# A nanobody against an archaeal RelE/ParE toxin

The target is a type II toxin-antitoxin system RelE/ParE family toxin from a Thermoproteota archaeon, possibly one domain of it: MNERPKFKLFATESFLKDLERVPKEVKRRIKQRIQEIREDPFREERVREYKNVFKTRIGDYRLAYRVEEDSIILIIVEKRGKIYEELKRRLKGH

The starting binder is a nanobody: QVQLVETGGGLVQPGGSLRLSCTASGFIDDIAFYTWYRQAPGKQRELVAVIFGSGGSKNYTDSVRGRFTISRDNTKNMVYLQMNSLKPEDTAVYYCNVDDSTSWGQGTQVTVSS

Here is the predicted structure of the unmutated complex.
């Protein structure tokens, strides 16, 4: 066994803007979590209102993503407490 | 530790084009965020463009959207910034960065002047 396919990683424009506001030390932890998610994207907690959407905690922050076939789409990273209203806004009609 | 070398800057007339290159060496994982920043004299360094992930997701600051294109060559550990329709306000030293690290290259000067 020499190589396994990795999930393709995408990020929404909104996610990339979220990262600009995240402290540098938290950004490093986010990267580590993204690596873990790519290894097994289905182990995290589901957001039951949406098809194949998952969430995970990173300190005071929450990260949400969707899995589509062999791709992971990073949707949002924000402080706990505001993530559900913003996630609803970003996923409206999806 | 990642080392960064920016090349491709120069003097160009308004409306012209330049292609900047960033060579990154050292350890880089495959989920890195590659960014271009620029800094004009007397101003703070500002984000210009970002490319992320194996899917190549991109974002740009509004003042360059539609004129600049960020891209990467996974086989060469290189990141590019294609700059078209250049304006005098694009004059700056351009820097690339990986994962918003504190390691910066020397940058490459872009001067847009008639």
């Amino acid at each position: 066994m020499n190589e396994r396919p990795k999930f393709k990683l995408f990020a929404t424009e909104s996610f990339l803007k979220d990262l600009e506001r995240v402290p540098k030390e938290v950004k490093r932890r986010i990267k580590q979590r993204i690596q873990e998610i790519r290894e097994d994207p289905f182990r995290e907690e589901r957001v039951r209102e949406y098809k194949n959407v998952f969430k995970t905690r990173i300190g005071d922050y929450r990260l949400a993503y969707r899995v589509e076939e062999d791709s992971i789409i990073l949707i949002i990273v924000e402080k706990r407490g505001k993530i559900y209203e913003e996630l609803k806004r970003r996923l409206k009609g999806h | 530790q990642v080392q960064l070398v920016e090349t491709g800057g120069g003097l160009v007339q308004p409306g012209g084009s330049l292609r900047l290159s960033c060579t990154a060496s050292g350890f880089i994982d495959d989920i890195a965020f590659y960014t271009w920043y620029r800094q004009a004299p007397g101003k703070q360094r500002e984000l210009v463009a970002v490319i992320f992930g194996s899917g190549g997701s991109k974002n740009y600051t509004d003042s360059v959207r539609g004129r600049f294109t960020i891209s990467r060559d996974n086989t060469k550990n290189m990141v590019y910034l294609q700059m078209n329709s250049l304006k005098p306000e694009d004059t700056a030293v351009y820097y690339c960065n990986v994962d918003d690290s504190t390691s910066w290259g020397q940058g490459t000067q872009v001067t847009v002047s008639s």

The site spans a target strand, Lys8 to Ala11, and the helical surface beside it. Leu9, Leu16, Leu19, Ile34 and Leu74 offer hydrophobic contact, while Lys24, Lys27, Lys31 and Arg38 supply positive charge. The nanobody's CDR2 loop lies along the strand, with CDR1 and CDR3 facing the basic residues. Numbering runs sequentially along each chain, without an antibody scheme.

Every structure and binding effect here is computed, and none is measured. Each variant is built on and compared with the baseline, the best design so far. Swaps are always in the binder.

## The strand edge and the basic helix

If the binder takes on Ser54→Asp and Thr102→Asp, its predicted engagement with the target is enhanced. In CDR2, Asp54 keeps serine's hydrogen bond to the backbone of target Leu9, takes over a backbone-to-backbone bond from its neighbor Gly55, packs against target Lys8 and forms a salt bridge with Arg38. In CDR3, Asp102 pairs with target Lys24, where threonine had no steady partner. Both acids plausibly suit this basic surface, and both enter the baseline.

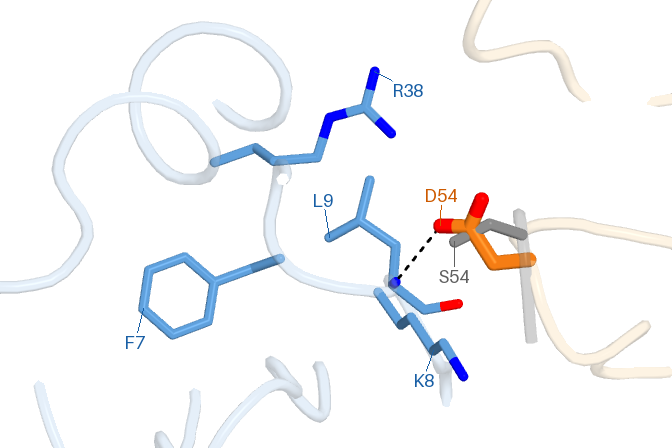
Ser54→Asp beside target Lys8, Leu9 and Arg38, with the old side chain gray, the new one orange and target residues blue. Here and below, any dashes link polar atoms that lie close in one sampled model; the text counts only contacts that most of the models share.

Due to Asp30→Tyr, Ser57→Tyr and Asp100→Tyr, the modelled interaction is severely undermined. No reliable pose emerges. In the baseline, Asp30 pairs with target Lys6 and Arg38, Asp100 pairs with Lys27, and Ser57 hydrogen-bonds to the backbone of Ala11. Neutral rings cannot replace salt bridges, and their bulk may add to the trouble.

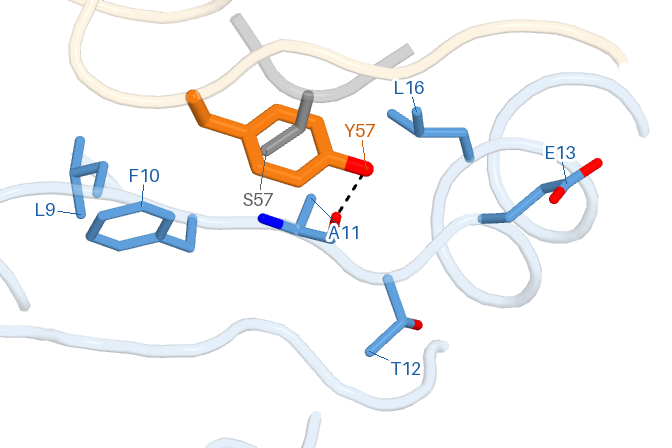
Ser57→Tyr near target Phe10, Ala11 and Glu13.

Were the binder to take on Phe33→Trp, Asp54→Met and Ser57→Val, the expected result would be a loss of binding. Trp33 keeps phenylalanine's packing on target Leu19 and Lys31 and extends it to Lys27. But Met54 holds none of aspartate's contacts, and Val57, though it touches more of the target, has no hydroxyl for the Ala11 backbone. The lost polar bonds probably outweigh the added packing.

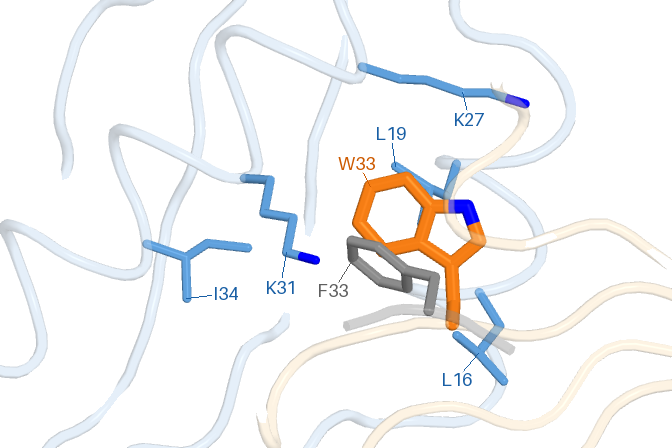
Phe33→Trp among target Leu19, Lys27 and Lys31.

The predicted outcome of Asp29→Asn and Gly55→Tyr is no real change in binding. Asn29 gives up the salt bridge to target Lys31 and only brushes the surface. Tyr55 covers target Lys8, Leu9 and Phe10 and hydrogen-bonds to Ser71, where glycine made little contact. A loss and a gain may be cancelling, and neither swap is kept.

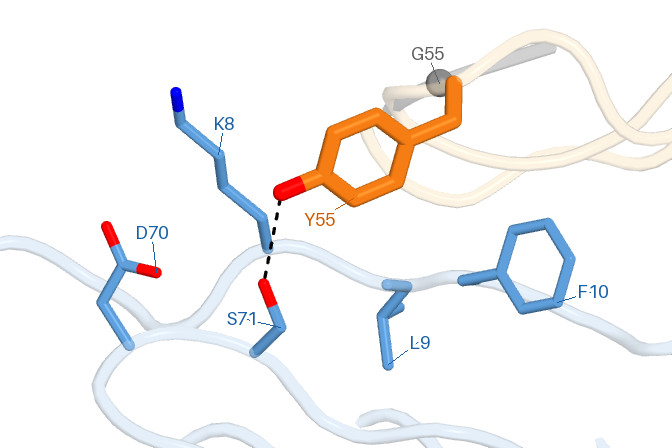
Gly55→Tyr by target Lys8, Phe10 and Ser71.

## CDR1, CDR2 and the hydrophobic patch

With Asp30→Ser, Ile31→Lys and Ser57→Gly, engagement will likely be badly impaired. The model cannot place this binder with confidence. Ile31 normally rests against target Leu9, Gln35 and Arg38, so lysine would bring positive charge to an already basic spot. Asp30's charge and Ser57's hydroxyl disappear too, leaving the blame shared or uncertain.

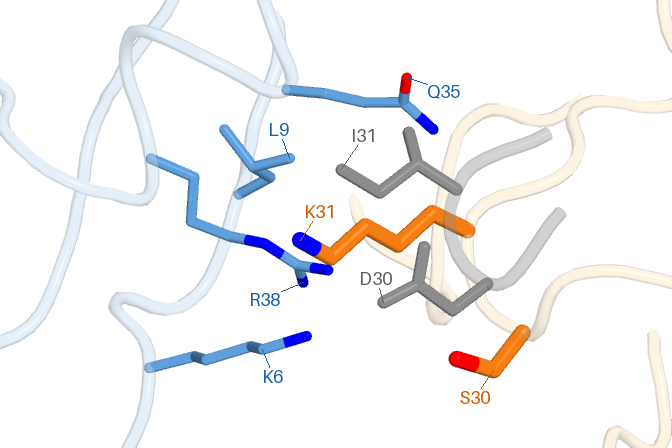
Ile31→Lys and Asp30→Ser near target Leu9, Gln35 and Arg38, with the variant laid onto the baseline's pose.

Phe52→Met and Asp54→Ser together undermine the computed interaction. Phe52 sits on target Leu9, Ala11 and Leu74; methionine keeps Leu74 but shifts toward Phe15 and Leu16. Ser54 still bonds to the target's Leu9 backbone, without aspartate's Lys8 packing or Arg38 salt bridge. A flexible chain may fill the patch less well than a flat ring, though the missing acid could matter as much.

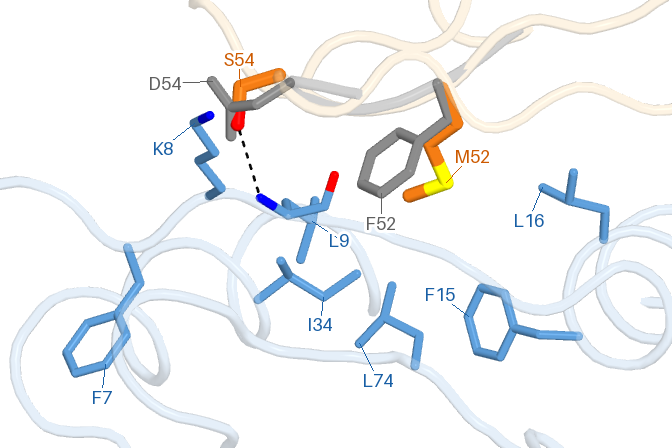
Phe52→Met and Asp54→Ser with target Lys8, Leu9, Leu16 and Leu74.

Were Ile31→Pro and Asp54→Tyr introduced, the predicted result would be a large loss of binding. No dependable complex is found. Proline restricts the backbone of CDR1 just where Ile31 makes a backbone hydrogen bond to target Lys31. Tyrosine puts a bulky ring where a short acid engages the strand edge. Either could unseat the binder.

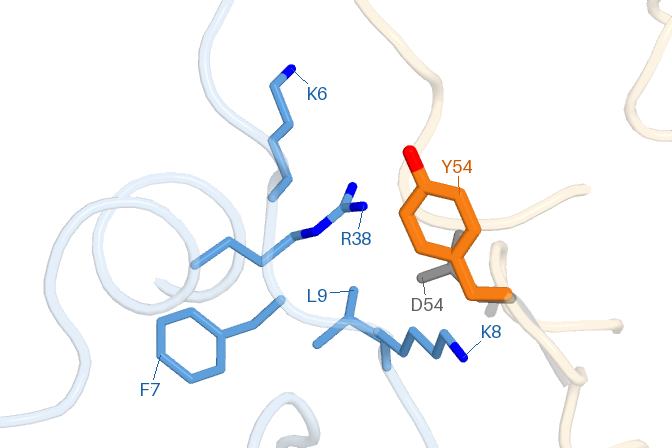
Asp54→Tyr next to target Lys8, Leu9 and Arg38.

## The lysines facing CDR1 and CDR3

The computed outcome of Asp99→Glu and Asp102→Tyr is a steep loss of binding. Glu99 preserves aspartate's packing and salt bridge with target Lys31, while Tyr102 loses Lys24 and finds no steady replacement. Binder Phe33 also slips off Lys31. The broken charge pair is a natural suspect, but the longer glutamate may disturb its neighbors too.

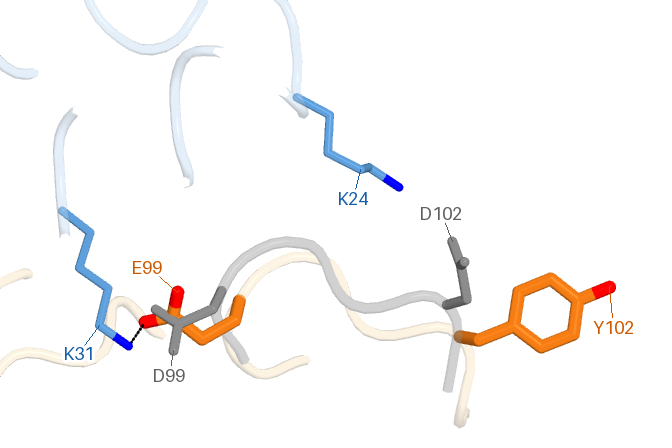
Asp99→Glu and Asp102→Tyr opposite target Lys31 and Lys24.

If the binder takes on Phe33→Leu and Asp102→Tyr, its engagement will likely be impaired. Leucine loses the ring's hold on target Leu19 and Lys31, apparently lacking the reach. This time Tyr102 leans on target Lys24, though it cannot form a salt bridge. The predicted drop is milder than with the previous pair, so Tyr102 alone probably does not account for that steeper fall.

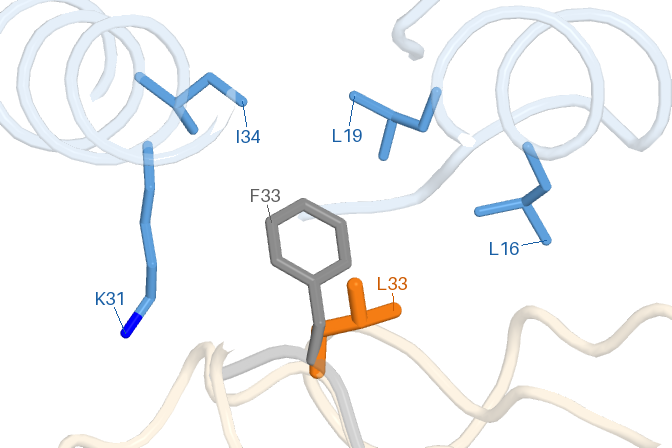
Phe33→Leu facing target Leu19 and Lys31.

Due to Ala32→Pro and Asp102→Leu, the predicted interaction is heavily undermined. The binder has no convincing placement. Ala32 only grazes target Lys31, so any harm from proline would more plausibly come through the shape of CDR1. Leucine, meanwhile, removes the charge that pairs with target Lys24.

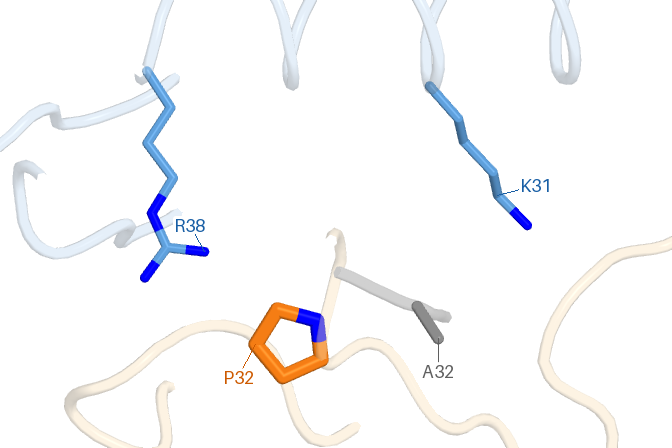
Ala32→Pro near target Lys31 and Arg38.

## Around the target's Leu9 and Lys31

Were the binder to carry Phe52→Tyr, Gly53→Ala and Asp99→Glu, the expected result would be far weaker binding. These modest chemical changes leave no trustworthy pose. Tyrosine brings a hydroxyl to the hydrophobic patch at target Leu9 and Leu74, alanine adds a methyl where glycine skims Leu9, and glutamate lengthens the partner of target Lys31. Their effects cannot be separated.

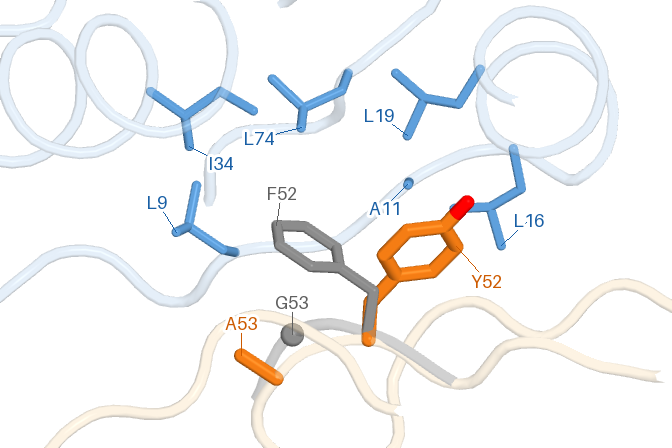
Phe52→Tyr and Gly53→Ala by target Leu9, Ala11 and Leu74, with the variant laid onto the baseline's pose.

The modelled outcome of Ile31→Trp and Asp99→Trp is essentially unchanged binding. Trp31 keeps target Leu9 and Gln35, leaves Arg38, and packs on Lys31 and Ile34. Trp99 trades its salt bridge for packing on target Leu19 while still touching Lys31, and binder Asp29 also loses its bridge to that lysine. Hydrophobic contact seems to compensate for charge pairing here. The baseline stays.

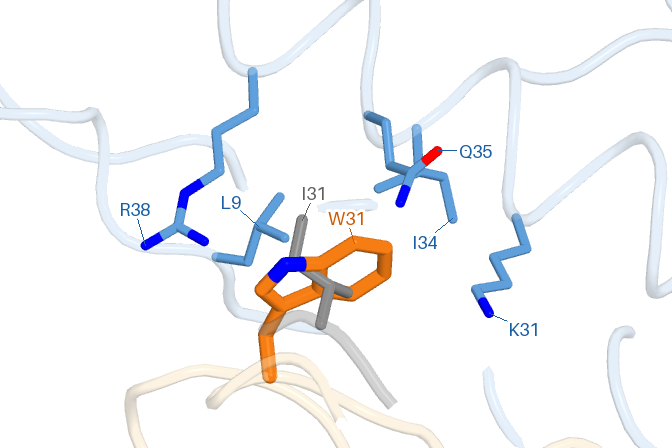
Ile31→Trp among target Leu9, Lys31, Ile34 and Gln35.

If the binder takes on Ile31→Val, Ala32→Asp and Phe33→Trp, its engagement will likely be enhanced. Val31 packs on target Leu9, Lys31, Ile34 and Gln35, giving up Arg38. Asp32 turns alanine's glancing contact with target Lys31 into a salt bridge, and binder Asp29 switches from that lysine to Arg38. Trp33 again extends to target Lys27, which suggests it was not the weakness in the variant with Met54 and Val57. All three swaps join the baseline.

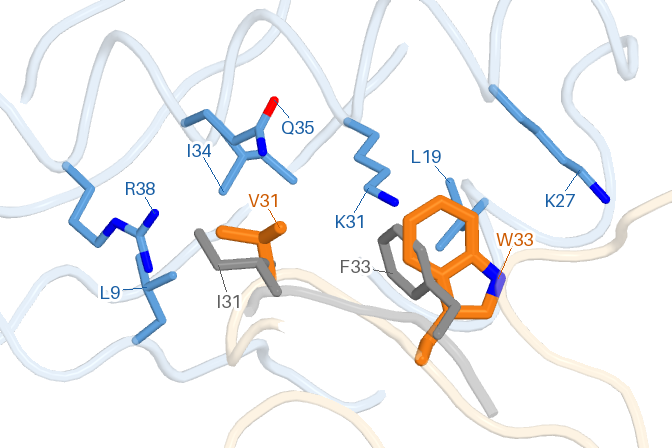
Ile31→Val and Phe33→Trp with target Leu9, Leu19, Lys27, Lys31 and Ile34.

## Along CDR2 and out to Arg38

Due to Gly53→Lys and Asn59→Leu, the computed interaction is sharply undermined. The binder adopts a different pose. Asn59 lay on target Glu13 and Leu16, whereas Leu59 lands on Leu9, Phe10, Ala11 and Leu74, the patch that binder Phe52 occupies in the baseline. Lys53 merely brushes target Gln35. A long, positive side chain may not fit in glycine's place, or leucine may favor a competing arrangement.

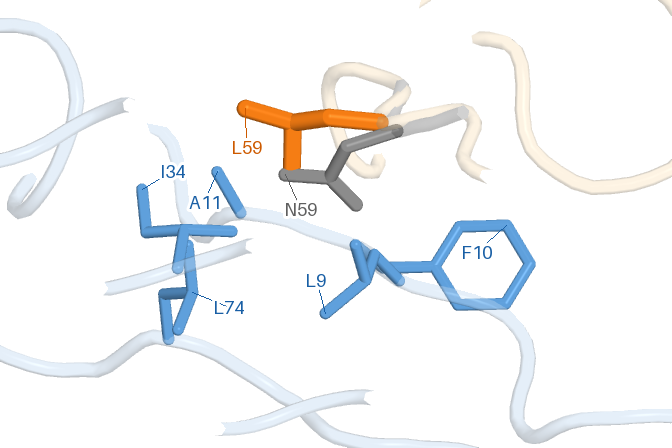
Asn59→Leu by target Leu9, Phe10, Ala11 and Leu74, with the old binder laid onto the new pose.

Were the binder to take on Phe52→Tyr and Ser57→Thr, the predicted result would be weaker binding. Thr57 keeps serine's bond to the target's Ala11 backbone and adds packing on Thr12 and Leu16. Tyr52 retains target Phe10, Ala11 and Leu74 but exchanges Leu9 for Leu16. Its hydroxyl may suit this greasy patch poorly, although threonine's extra bulk could contribute.

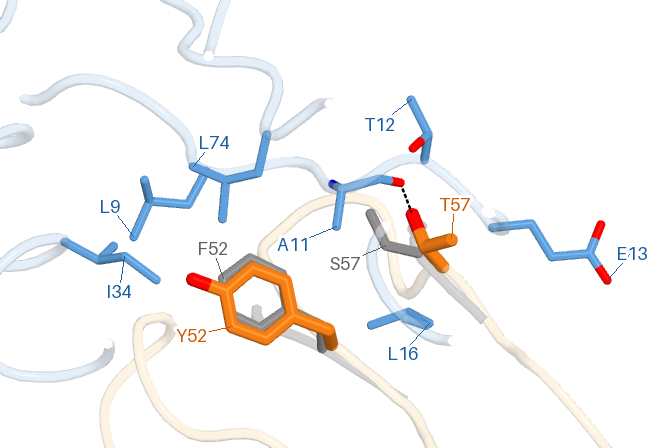
Phe52→Tyr and Ser57→Thr with target Leu9, Ala11, Thr12, Leu16 and Leu74.

The expected outcome of Asp32→Gly and Phe52→Ile is a major loss of binding. Gly32 forfeits the salt bridge to target Lys31. Ile52 touches only target Leu16, abandoning Leu9, Phe10, Ala11 and Leu74. Other binder acids pick up salt bridges without rescuing the design, which suggests that hydrophobicity at position 52 needs the right shape as well.

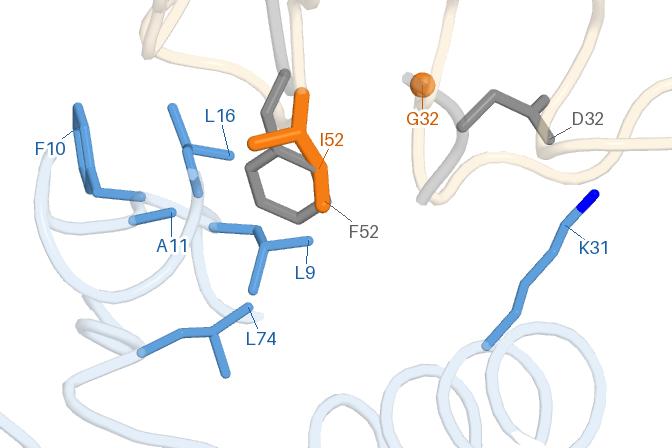
Phe52→Ile and Asp32→Gly near target Leu9, Ala11, Lys31 and Leu74.

With Asp30→Ser and Lys58→Thr, the binder's engagement will likely be enhanced. Ser30 replaces a salt bridge to target Arg38 with a hydrogen bond, while Thr58, like lysine, hardly touches Glu13 and Leu16. Binder Phe52 gains target Ile34, and Val31 loses Lys31. These contacts do not clearly explain the gain. Both swaps enter the baseline, and Ser30 now looks an unlikely culprit in the earlier variant with Ile31→Lys.

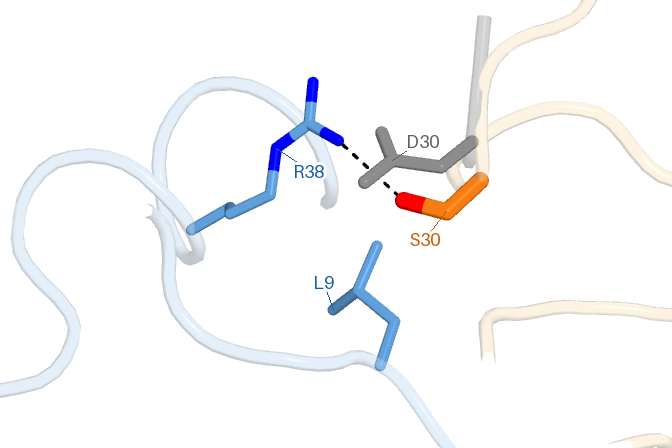
Asp30→Ser beside target Leu9 and Arg38.

Due to Gly53→Tyr and Asp54→Glu, the modelled interaction is greatly undermined. No pose can be assigned reliably. Tyrosine fills the spot where glycine skims target Leu9, and glutamate lengthens the acid that bonds to Leu9's backbone. The charge is unchanged, so crowding or altered loop geometry is the likelier cause.

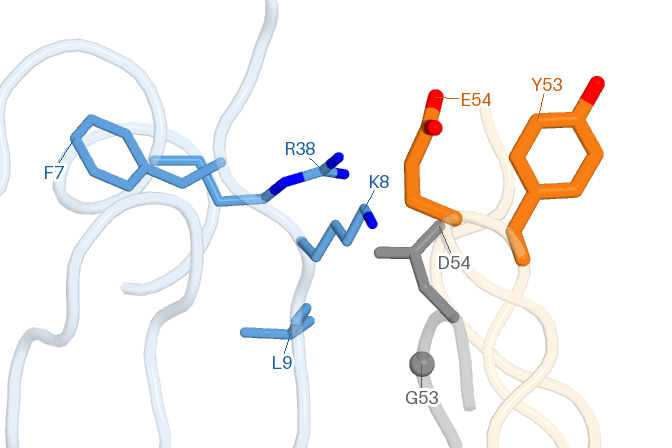
Asp54→Glu and Gly53→Tyr along target Lys8 and Leu9, near Arg38.

## The whole interface

The best design carries Asp30→Ser, Ile31→Val, Ala32→Asp, Phe33→Trp, Ser54→Asp, Lys58→Thr and Thr102→Asp. It is predicted to bind far better than the starting nanobody, with a confidently modelled interface.

Its sequence is: QVQLVETGGGLVQPGGSLRLSCTASGFIDSVDWYTWYRQAPGKQRELVAVIFGDGGSTNYTDSVRGRFTISRDNTKNMVYLQMNSLKPEDTAVYYCNVDDSDSWGQGTQVTVSS

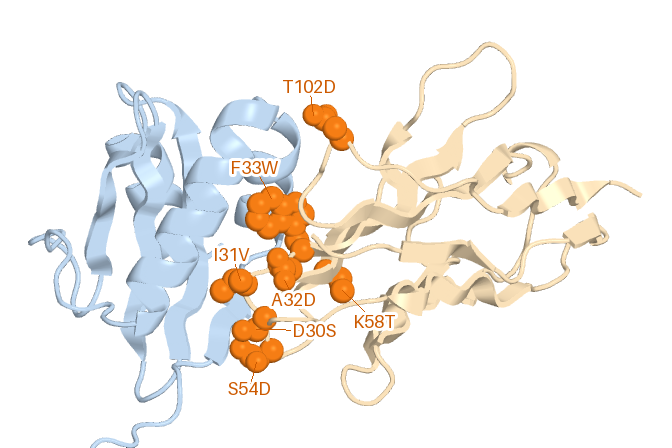
The final complex, with the target pale blue, the binder pale orange and side chains that differ from the start as orange spheres.

The predictions favor a hydrophobic center anchored to the strand edge. Binder Phe52 covers target Leu9, Phe10, Ala11, Ile34 and Leu74, and every variant replacing it fares worse. Beside it, the models prefer glycine at 53, and short polar side chains at Asp54 and Ser57 that bond to the target's backbone. In CDR1, position 31 suits a hydrophobic residue, with room for different sizes, and position 33 suits a large aromatic against target Leu19, Lys27 and Lys31.

Around that center, the predictions favor acids facing basic residues: binder Asp29 with target Arg38, Asp32 and Asp99 with Lys31, Asp100 with Lys27, and Asp102 with Lys24. Not every acid is needed, since serine serves at 30 and a variant with Trp99 holds level.

Because the swaps come in groups, the warnings are inferences. The predictions argue against proline at 31 or 32, lysine at 31, any side chain at 53, a longer one at 54, and giving up the acid at 102.